# Tuning a helical minibinder against a DUF6310 protein

The starting design is a 92-residue minibinder that lays its second and third helices against a largely helical patch of the target, a DUF6310 domain-containing protein from Cystobacterineae. Every structure and binding effect here is a computed estimate, and none has been measured.

Target: MQRETNPAPERSGSTRGPSAPLATEHRRPECDPVPVPHRGGDDAHNQCADRFPPNRYPGKDVLVHGKRIDALHVGKRVLWEIKTDPFDTYSDFLQEQVAGNQVEELQSERTTATACGYDFVVGVSSAAHQAVLLALEPNLGLVVTGCKR

Starting binder: QALRLLGFSAREERLVRQFLRYYLRALAAALRRIPPSDNSIAISAILNFWIRRLNRRFGVNLSPDEFRRLIERYARSSSSSSSSRRRRRRRR

The predicted pose of the binder on its target:
């Protein structure tokens, strides 16, 4: 009978978060969704992110390959980013800056999401916001949520 | 052509035509995905946004009416060229 008293090494990343079918998760643990509390949004944003998709992890964002995404859709491999900007009230200059920055961010998030086997959808609060983002990047999946601040 | 009347060089004219082509594709793609009830809002938002981008990029100051006329001339010119090749059936 052997005697062994190893201090147990702590395993990082032992948090479970399986949400995708096995065939599409192709053994990349960095693509596993990790639920984390909502951060950086106010109550109106976070309520929209939980209700509209709807969110599989209410109250939580998900980390996917180092990107913090607002929601993972219930029962689907769809990652959601929610924008609640009152875009139609912005000056023309602010609209251009905000929309340009958002397209860059969303394309980066979409690239990460699709590389990890997720679809990527953006929810915006107004038709004007949707229209401008689609005109800048027509390949974004964009919907109008109607969520108001 | 209409672009020369706005004072664009030949090189600028090519870039403006490319810009307008991208705008028309972007508008069409957006409208396919936007509920029809939002079309007028979407068209207005996209038009205003792209006028500002064009004015900034090319150092001009087009009004919305001037931009619409530019689009119409571009669309007529491009469409005409394509269609006339196919419609030229003759009978002497």
């Amino acid at each position: 009978m052997q005697r062994e008293t190893n201090p147990a090494p702590e395993r990082s990343g032992s948090t479970r978060g399986p949400s995708a079918p096995l065939a599409t998760e192709h053994r990349r643990p960095e693509c596993d969704p990790v639920p984390v509390p909502h951060r950086g949004g106010d109550d109106a944003h976070n309520q929209c992110a939980d209700r509209f998709p709807p969110n599989r992890y209410p109250g939580k964002d998900v980390l996917v390959h180092g990107k913090r995404i607002d929601a993972l859709h219930v029962g689907k491999r769809v990652l959601w980013e929610i924008k609640t900007d009152p875009f139609d009230t912005y000056s023309d200059f602010l609209q251009e800056q905000v929309a340009g920055n958002q397209v860059e961010e969303l394309q980066s998030e979409r690239t990460t999401a699709t590389a990890c086997g997720y679809d990527f959808v953006v929810g915006v609060s107004s038709a004007a916001h949707q229209a401008v983002l689609l005109a800048l990047e027509p390949n974004l999946g964009l919907v109008v949520t109607g969520c108001k601040r | 052509q209409a672009l020369r009347l706005l004072g664009f060089s030949a090189r600028e004219e090519r870039l403006v035509r490319q810009f307008l082509r991208y705008y028309l594709r972007a508008l069409a793609a957006a409208l396919r995905r936007i509920p029809p009830s939002d079309n007028s809002i979407a068209i207005s938002a996209i038009l205003n946004f792209w006028i500002r981008r064009l004015n900034r990029r090319f150092g001009v100051n087009l009004s919305p009416d001037e931009f619409r006329r530019l689009i119409e001339r571009y669309a007529r010119s491009s469409s005409s060229s394509s269609s006339s090749r196919r419609r030229r059936r003759r009978r002497r």

The binder's helix 2 runs along target residues Leu134 to Leu140. Helix 3 covers the target's Ala127, Ala128, Ala131 and Ala135, sets Phe49 against Val132 and Leu136, and pairs arginines with Asp92 and Glu96. Each mutant below carries one edit to the template, the best binder up to that point.

1. The edit p.Arg53Met replaces a helix 3 arginine that rests against the target's Leu136. It makes predicted binding much weaker, and the mutant has no reliable placement on the target. Methionine keeps a long, greasy chain, so the missing piece may be the positive charge near the target's Glu96.

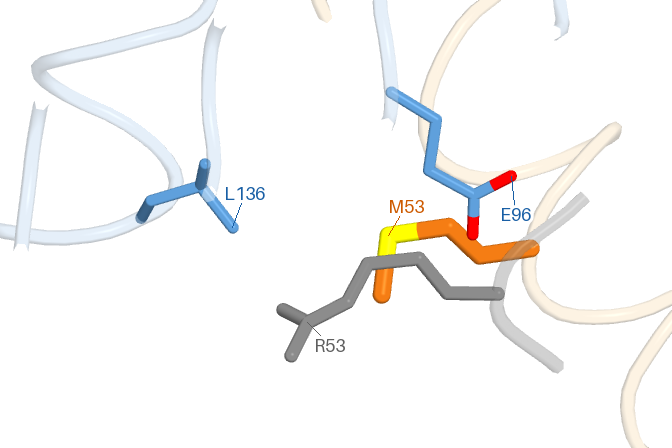
The p.Arg53Met site with Glu96 and Leu136, showing the old side chain in gray, the new one in orange and target residues in blue. The close-ups each come from a single predicted structure, whose polar contacts are dashed; some don't hold up in repeat predictions, and the text doesn't count them.

2. Flagging p.Ser9Arg, at a loop serine with no lasting target contact: it is probably much tighter than the template, and takes over that role. Arg9 makes no consistent contact either. Elsewhere, the binder's Ala30 gains the target's Ala135, while its Tyr22 and Arg53 lose their hold on Leu136. These shifts do not explain the gain.

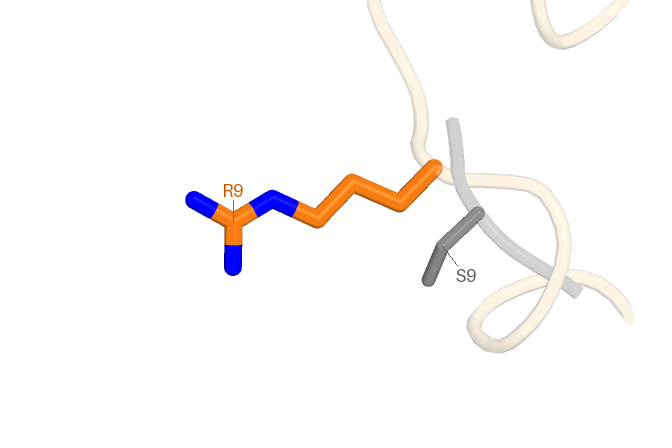
The p.Ser9Arg site, with the old binder overlaid on the new pose and no target residue close enough to draw.

3. Within helix 3, p.Ala45Leu enlarges an alanine that sits against the target's Ala128. Predicted affinity falls sharply, and no convincing complex forms. Two facing alanines let helices approach closely, and leucine probably props them apart.

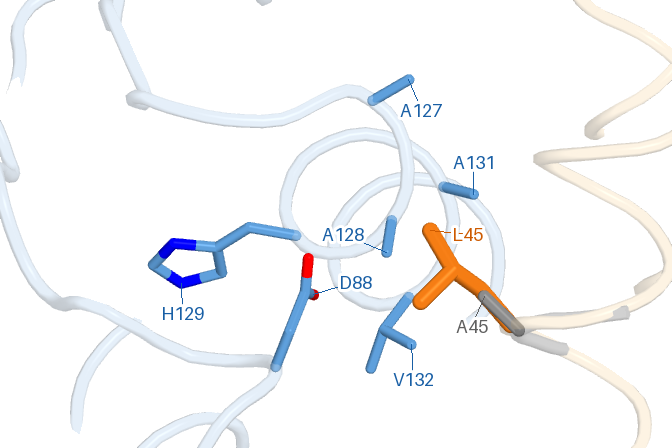
The p.Ala45Leu mutant overlaid on the template's pose, near Ala128, Ala131 and Val132.

4. Next is p.Ile41Tyr, where the helix 3 isoleucine covers the target's Ala127 and Ala128. Modelled binding worsens greatly, leaving the binder's position uncertain. A long, rigid ring may fit this shallow surface less well than a compact branched chain.

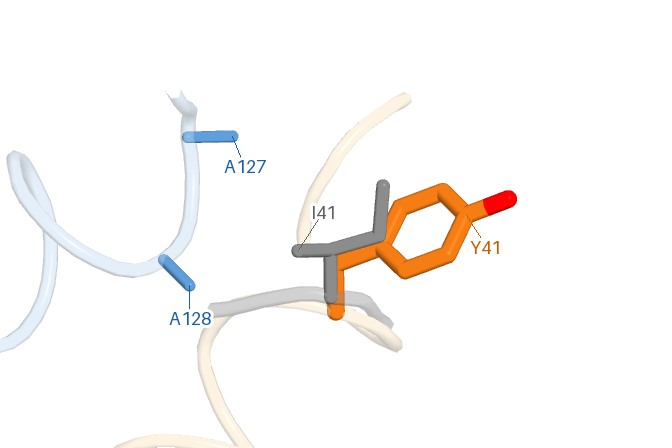
The p.Ile41Tyr mutant overlaid on the template's pose, beside Ala127 and Ala128.

5. The edit p.Ala30Asp puts an acid on helix 2, where alanine touches the target's Leu134 and Ala135. It makes predicted binding far weaker, with no dependable docking. A carboxylate here would probably have to shed water without finding a polar partner.

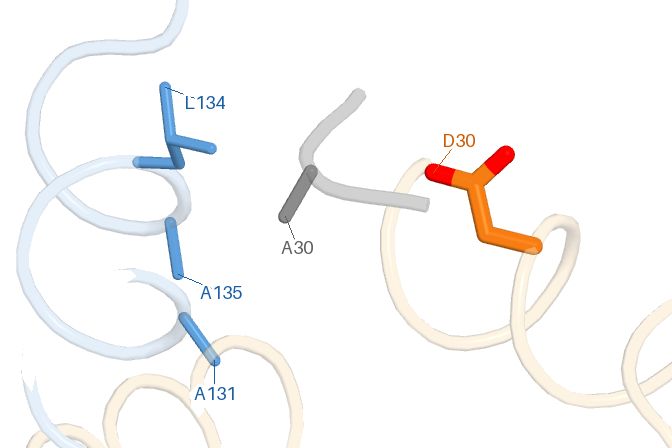
The p.Ala30Asp mutant overlaid on the template's pose, near Ala131, Leu134 and Ala135.

6. Flagging p.Asn48Arg, at a helix 3 asparagine with no regular partner on the target: it is probably much tighter, and becomes the template. Arg48 forms a salt bridge with the target's Asp92. The binder's Arg52 gives up its own bridge to Asp92 and a hydrogen bond to Gln95, instead pairing with Glu96 and leaning on Phe93. The extra arginine seems to let the helix engage both acids more fully.

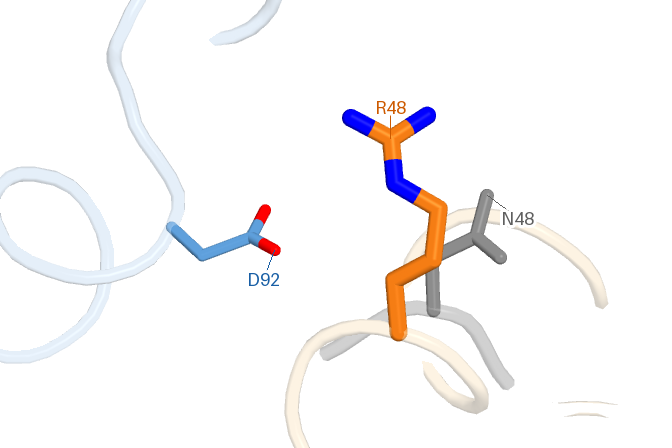
The p.Asn48Arg site with the target's Asp92.

7. Within helix 3, p.Phe49Lys removes a ring nestled among the target's Gln95, Glu96, Ala99, Val132 and Leu136. Expected affinity drops steeply, and the mutant finds no clear binding position. Despite the nearby acid, this pocket appears to need a well-fitting hydrophobic group.

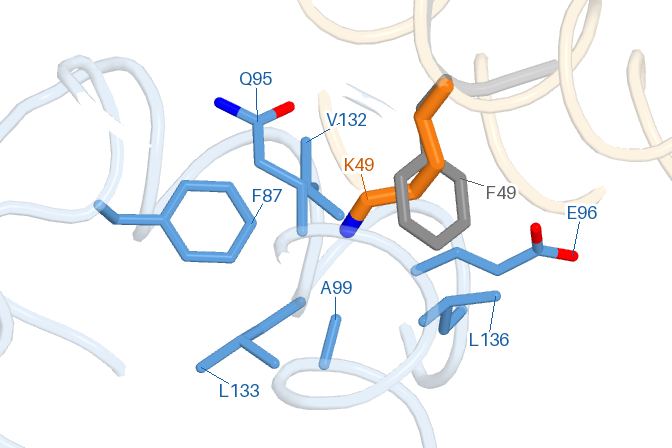
The p.Phe49Lys mutant overlaid on the template's pose, among Gln95, Glu96, Ala99, Val132 and Leu136.

8. With p.Ile41Phe, the isoleucine over the target's Ala127 and Ala128 becomes a ring without a hydroxyl. Computed binding worsens greatly, and the docking is unreliable. Since tyrosine and phenylalanine fare alike, ring size or shape is a likelier problem than polarity.

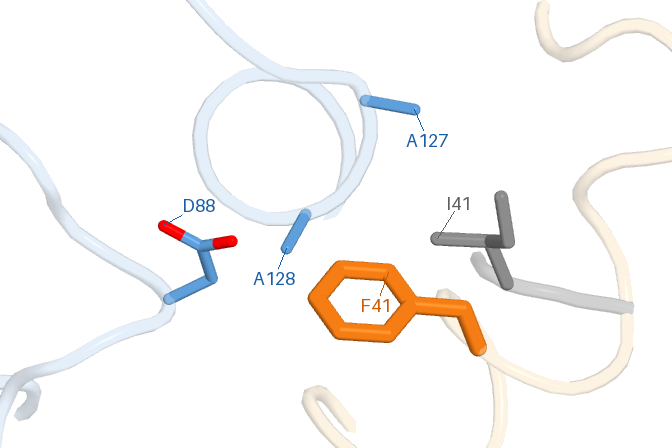
The p.Ile41Phe site with Asp88, Ala127 and Ala128.

9. The edit p.Ala45Gly removes the methyl group that meets the target's Ala128. It makes predicted binding much weaker, with no trustworthy arrangement of the pair. Glycine probably leaves a gap and loosens the helix. Taken with the leucine result, this suggests a space sized for alanine.

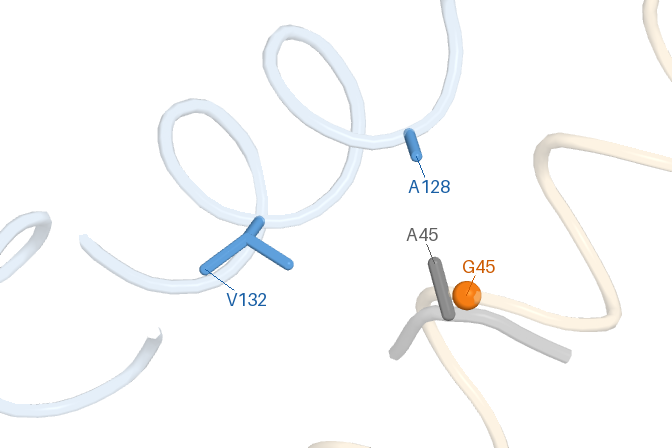
The p.Ala45Gly site with Ala128 and Val132.

10. Flagging p.Ala45Leu again, now on the template carrying Arg48, where alanine still faces the target's Ala128: it is probably far looser. The binder again lacks a settled position, so the added salt bridge apparently cannot offset the crowding.

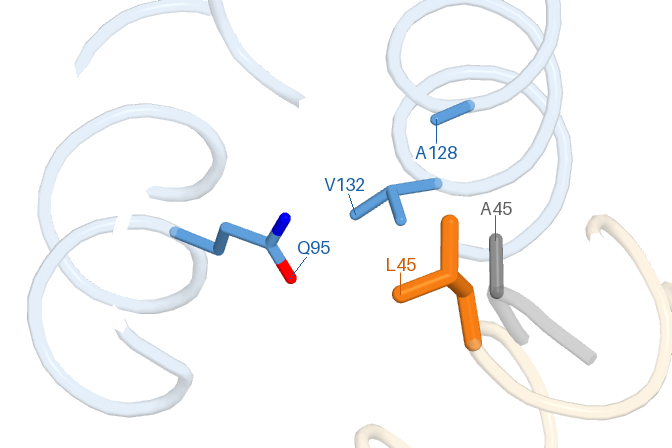
The p.Ala45Leu site with Gln95, Ala128 and Val132.

11. Within the binder, p.Phe49Trp enlarges the ring that fits between the target's Gln95, Glu96, Ala99, Val132 and Leu136. Predicted affinity decreases sharply, and no credible complex emerges. Aromatic character alone is not enough, perhaps because the double ring overfills the pocket.

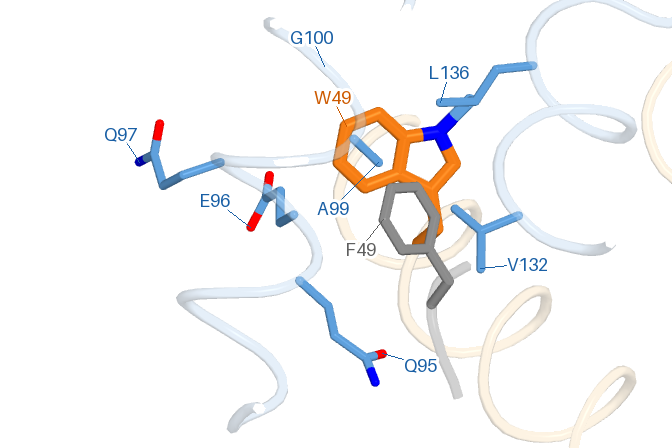
The p.Phe49Trp site with Gln95, Glu96, Ala99, Val132 and Leu136.

12. Now p.Arg33Glu reverses a charge on helix 2, where arginine lies on the target's Leu134 and hydrogen-bonds to the backbone of Pro138 and Leu140. Modelled binding worsens greatly, and the placement becomes doubtful. Arginine can donate hydrogen bonds to backbone carbonyls and glutamate cannot, which probably releases this edge of the interface.

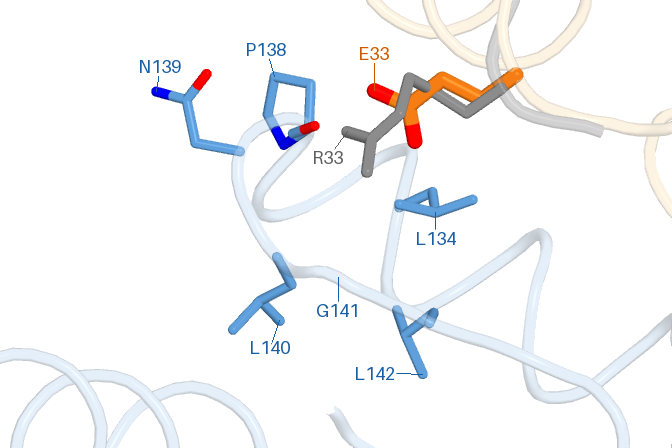
The p.Arg33Glu mutant overlaid on the template's pose, near Leu134, Pro138 and Leu140.

13. The edit p.Arg53Ser shortens an arginine that now only grazes the target's Glu96 and Leu136. It makes predicted binding much weaker. Ser53 keeps just a faint contact with Glu96. So small a contact change hardly explains the drop, but serine and methionine both remove a positive charge near that acid, which may matter even without a salt bridge.

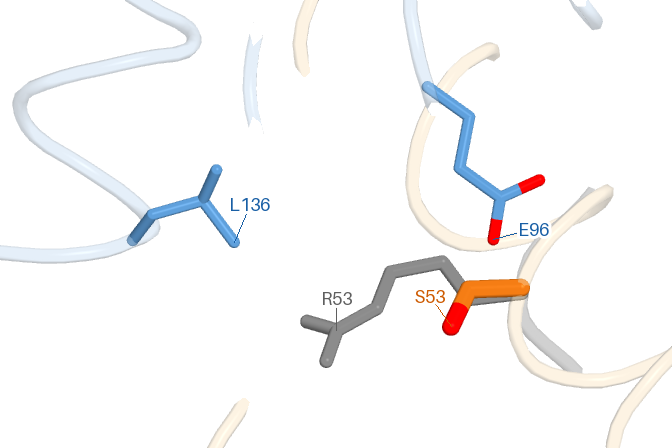
The p.Arg53Ser site with Glu96 and Leu136.

14. Flagging p.Trp50Phe, at a helix 3 tryptophan that only brushes the target's Ala135: it is probably tighter, by a clear though not large margin, and is carried forward as the template. Phe50 touches Ala135 just as lightly, but the binder's Arg53 gains a salt bridge to Glu96. The smaller ring may let the helix settle so that this pair can form.

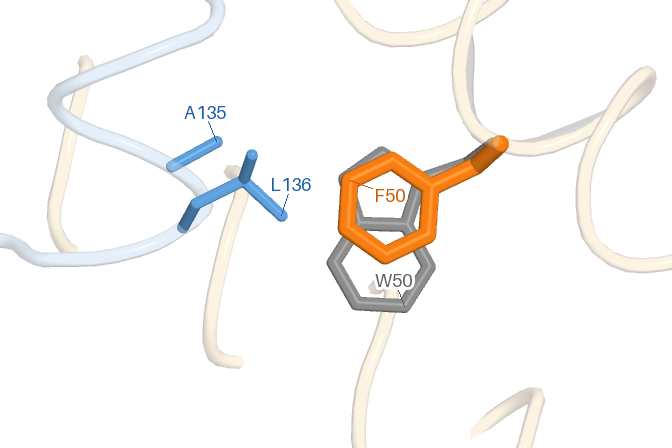
The p.Trp50Phe site with Ala135 and Leu136.

15. Within the binder, p.Phe49Arg swaps in another long, basic side chain for the ring held by the target's Gln95, Glu96, Ala99, Val132 and Leu136. Expected affinity falls steeply, with no well-defined docking. Alongside lysine and tryptophan, this suggests that the pocket selects for both phenylalanine's size and its nonpolar surface.

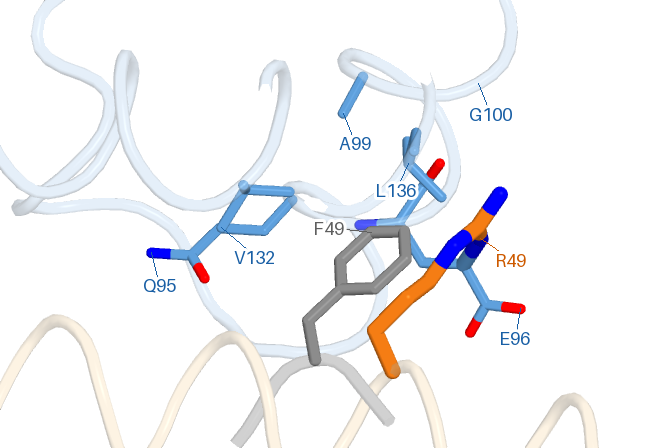
The p.Phe49Arg site with Gln95, Glu96, Ala99, Val132 and Leu136.

16. Next is p.Ser84Ile, at a serine in the binder's tail that has no persistent target contact. Predicted binding holds about level, and the template stays. Ile84 finds no partner either, presumably because it lies away from the interface.

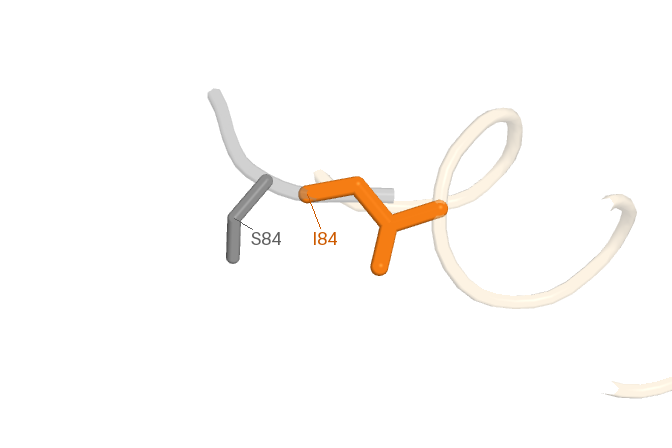
The p.Ser84Ile site, with the old binder overlaid on the new pose and no target residue close enough to draw.

17. The edit p.Ile34Val trims a loop isoleucine that rests on the target's Ala131 and Leu134. It makes predicted binding little different, and is not kept. Val34 lightly touches both residues as well as Gln130, so this spot seems to tolerate a slightly smaller branched chain.

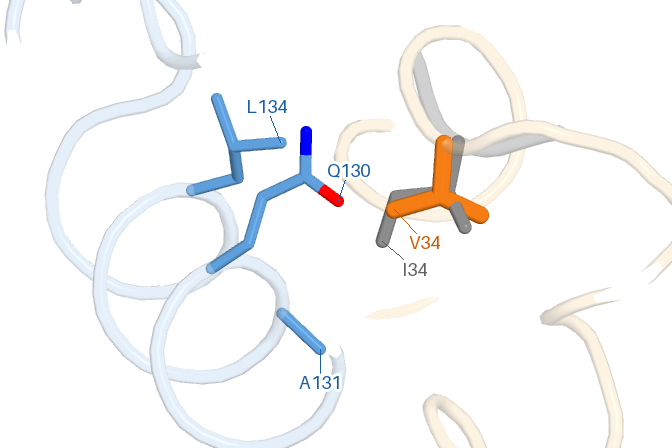
The p.Ile34Val site with Gln130, Ala131 and Leu134.

The best design overall combines p.Ser9Arg, p.Asn48Arg and p.Trp50Phe. It is predicted to bind far better than the starting design, with a confidently modelled interface.

Final binder: QALRLLGFRAREERLVRQFLRYYLRALAAALRRIPPSDNSIAISAILRFFIRRLNRRFGVNLSPDEFRRLIERYARSSSSSSSSRRRRRRRR

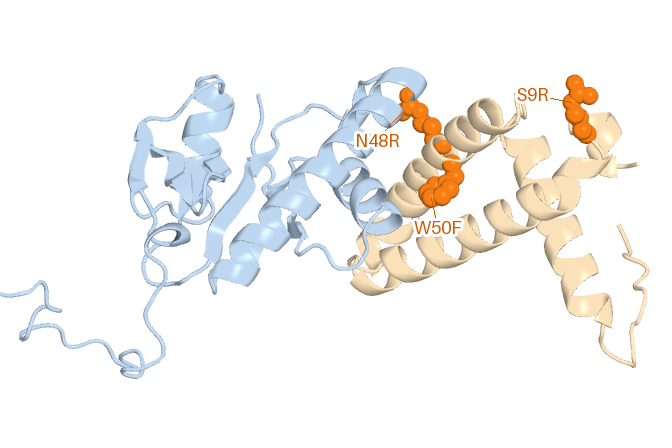
The final complex, with the target in pale blue, the binder in pale orange and the changed side chains as orange spheres.

For this target, the predictions favor a closely fitted nonpolar core. Keep the binder's Phe49 in the pocket by the target's Ala99, Val132 and Leu136, its Ala45 against Ala128, its Ile41 over Ala127 and Ala128, and its Ala30 against Leu134 and Ala135. The binder's Ala26 and Ile46 also line this surface, though neither is varied here. Position 34 accepts isoleucine or valine, and position 50 does better with phenylalanine than tryptophan.

Around that core, the predictions favor arginines. The binder's Arg48 pairs with the target's Asp92, its Arg52, Arg53 and Arg56 gather at Glu96, and its Arg33 holds the backbone of Pro138 and Leu140. Arg9 also helps, for no evident structural reason. The changes to avoid are rings at 41, leucine or glycine at 45, a positive charge or a larger ring at 49, acids at 30 or 33, and loss of the charge at 53.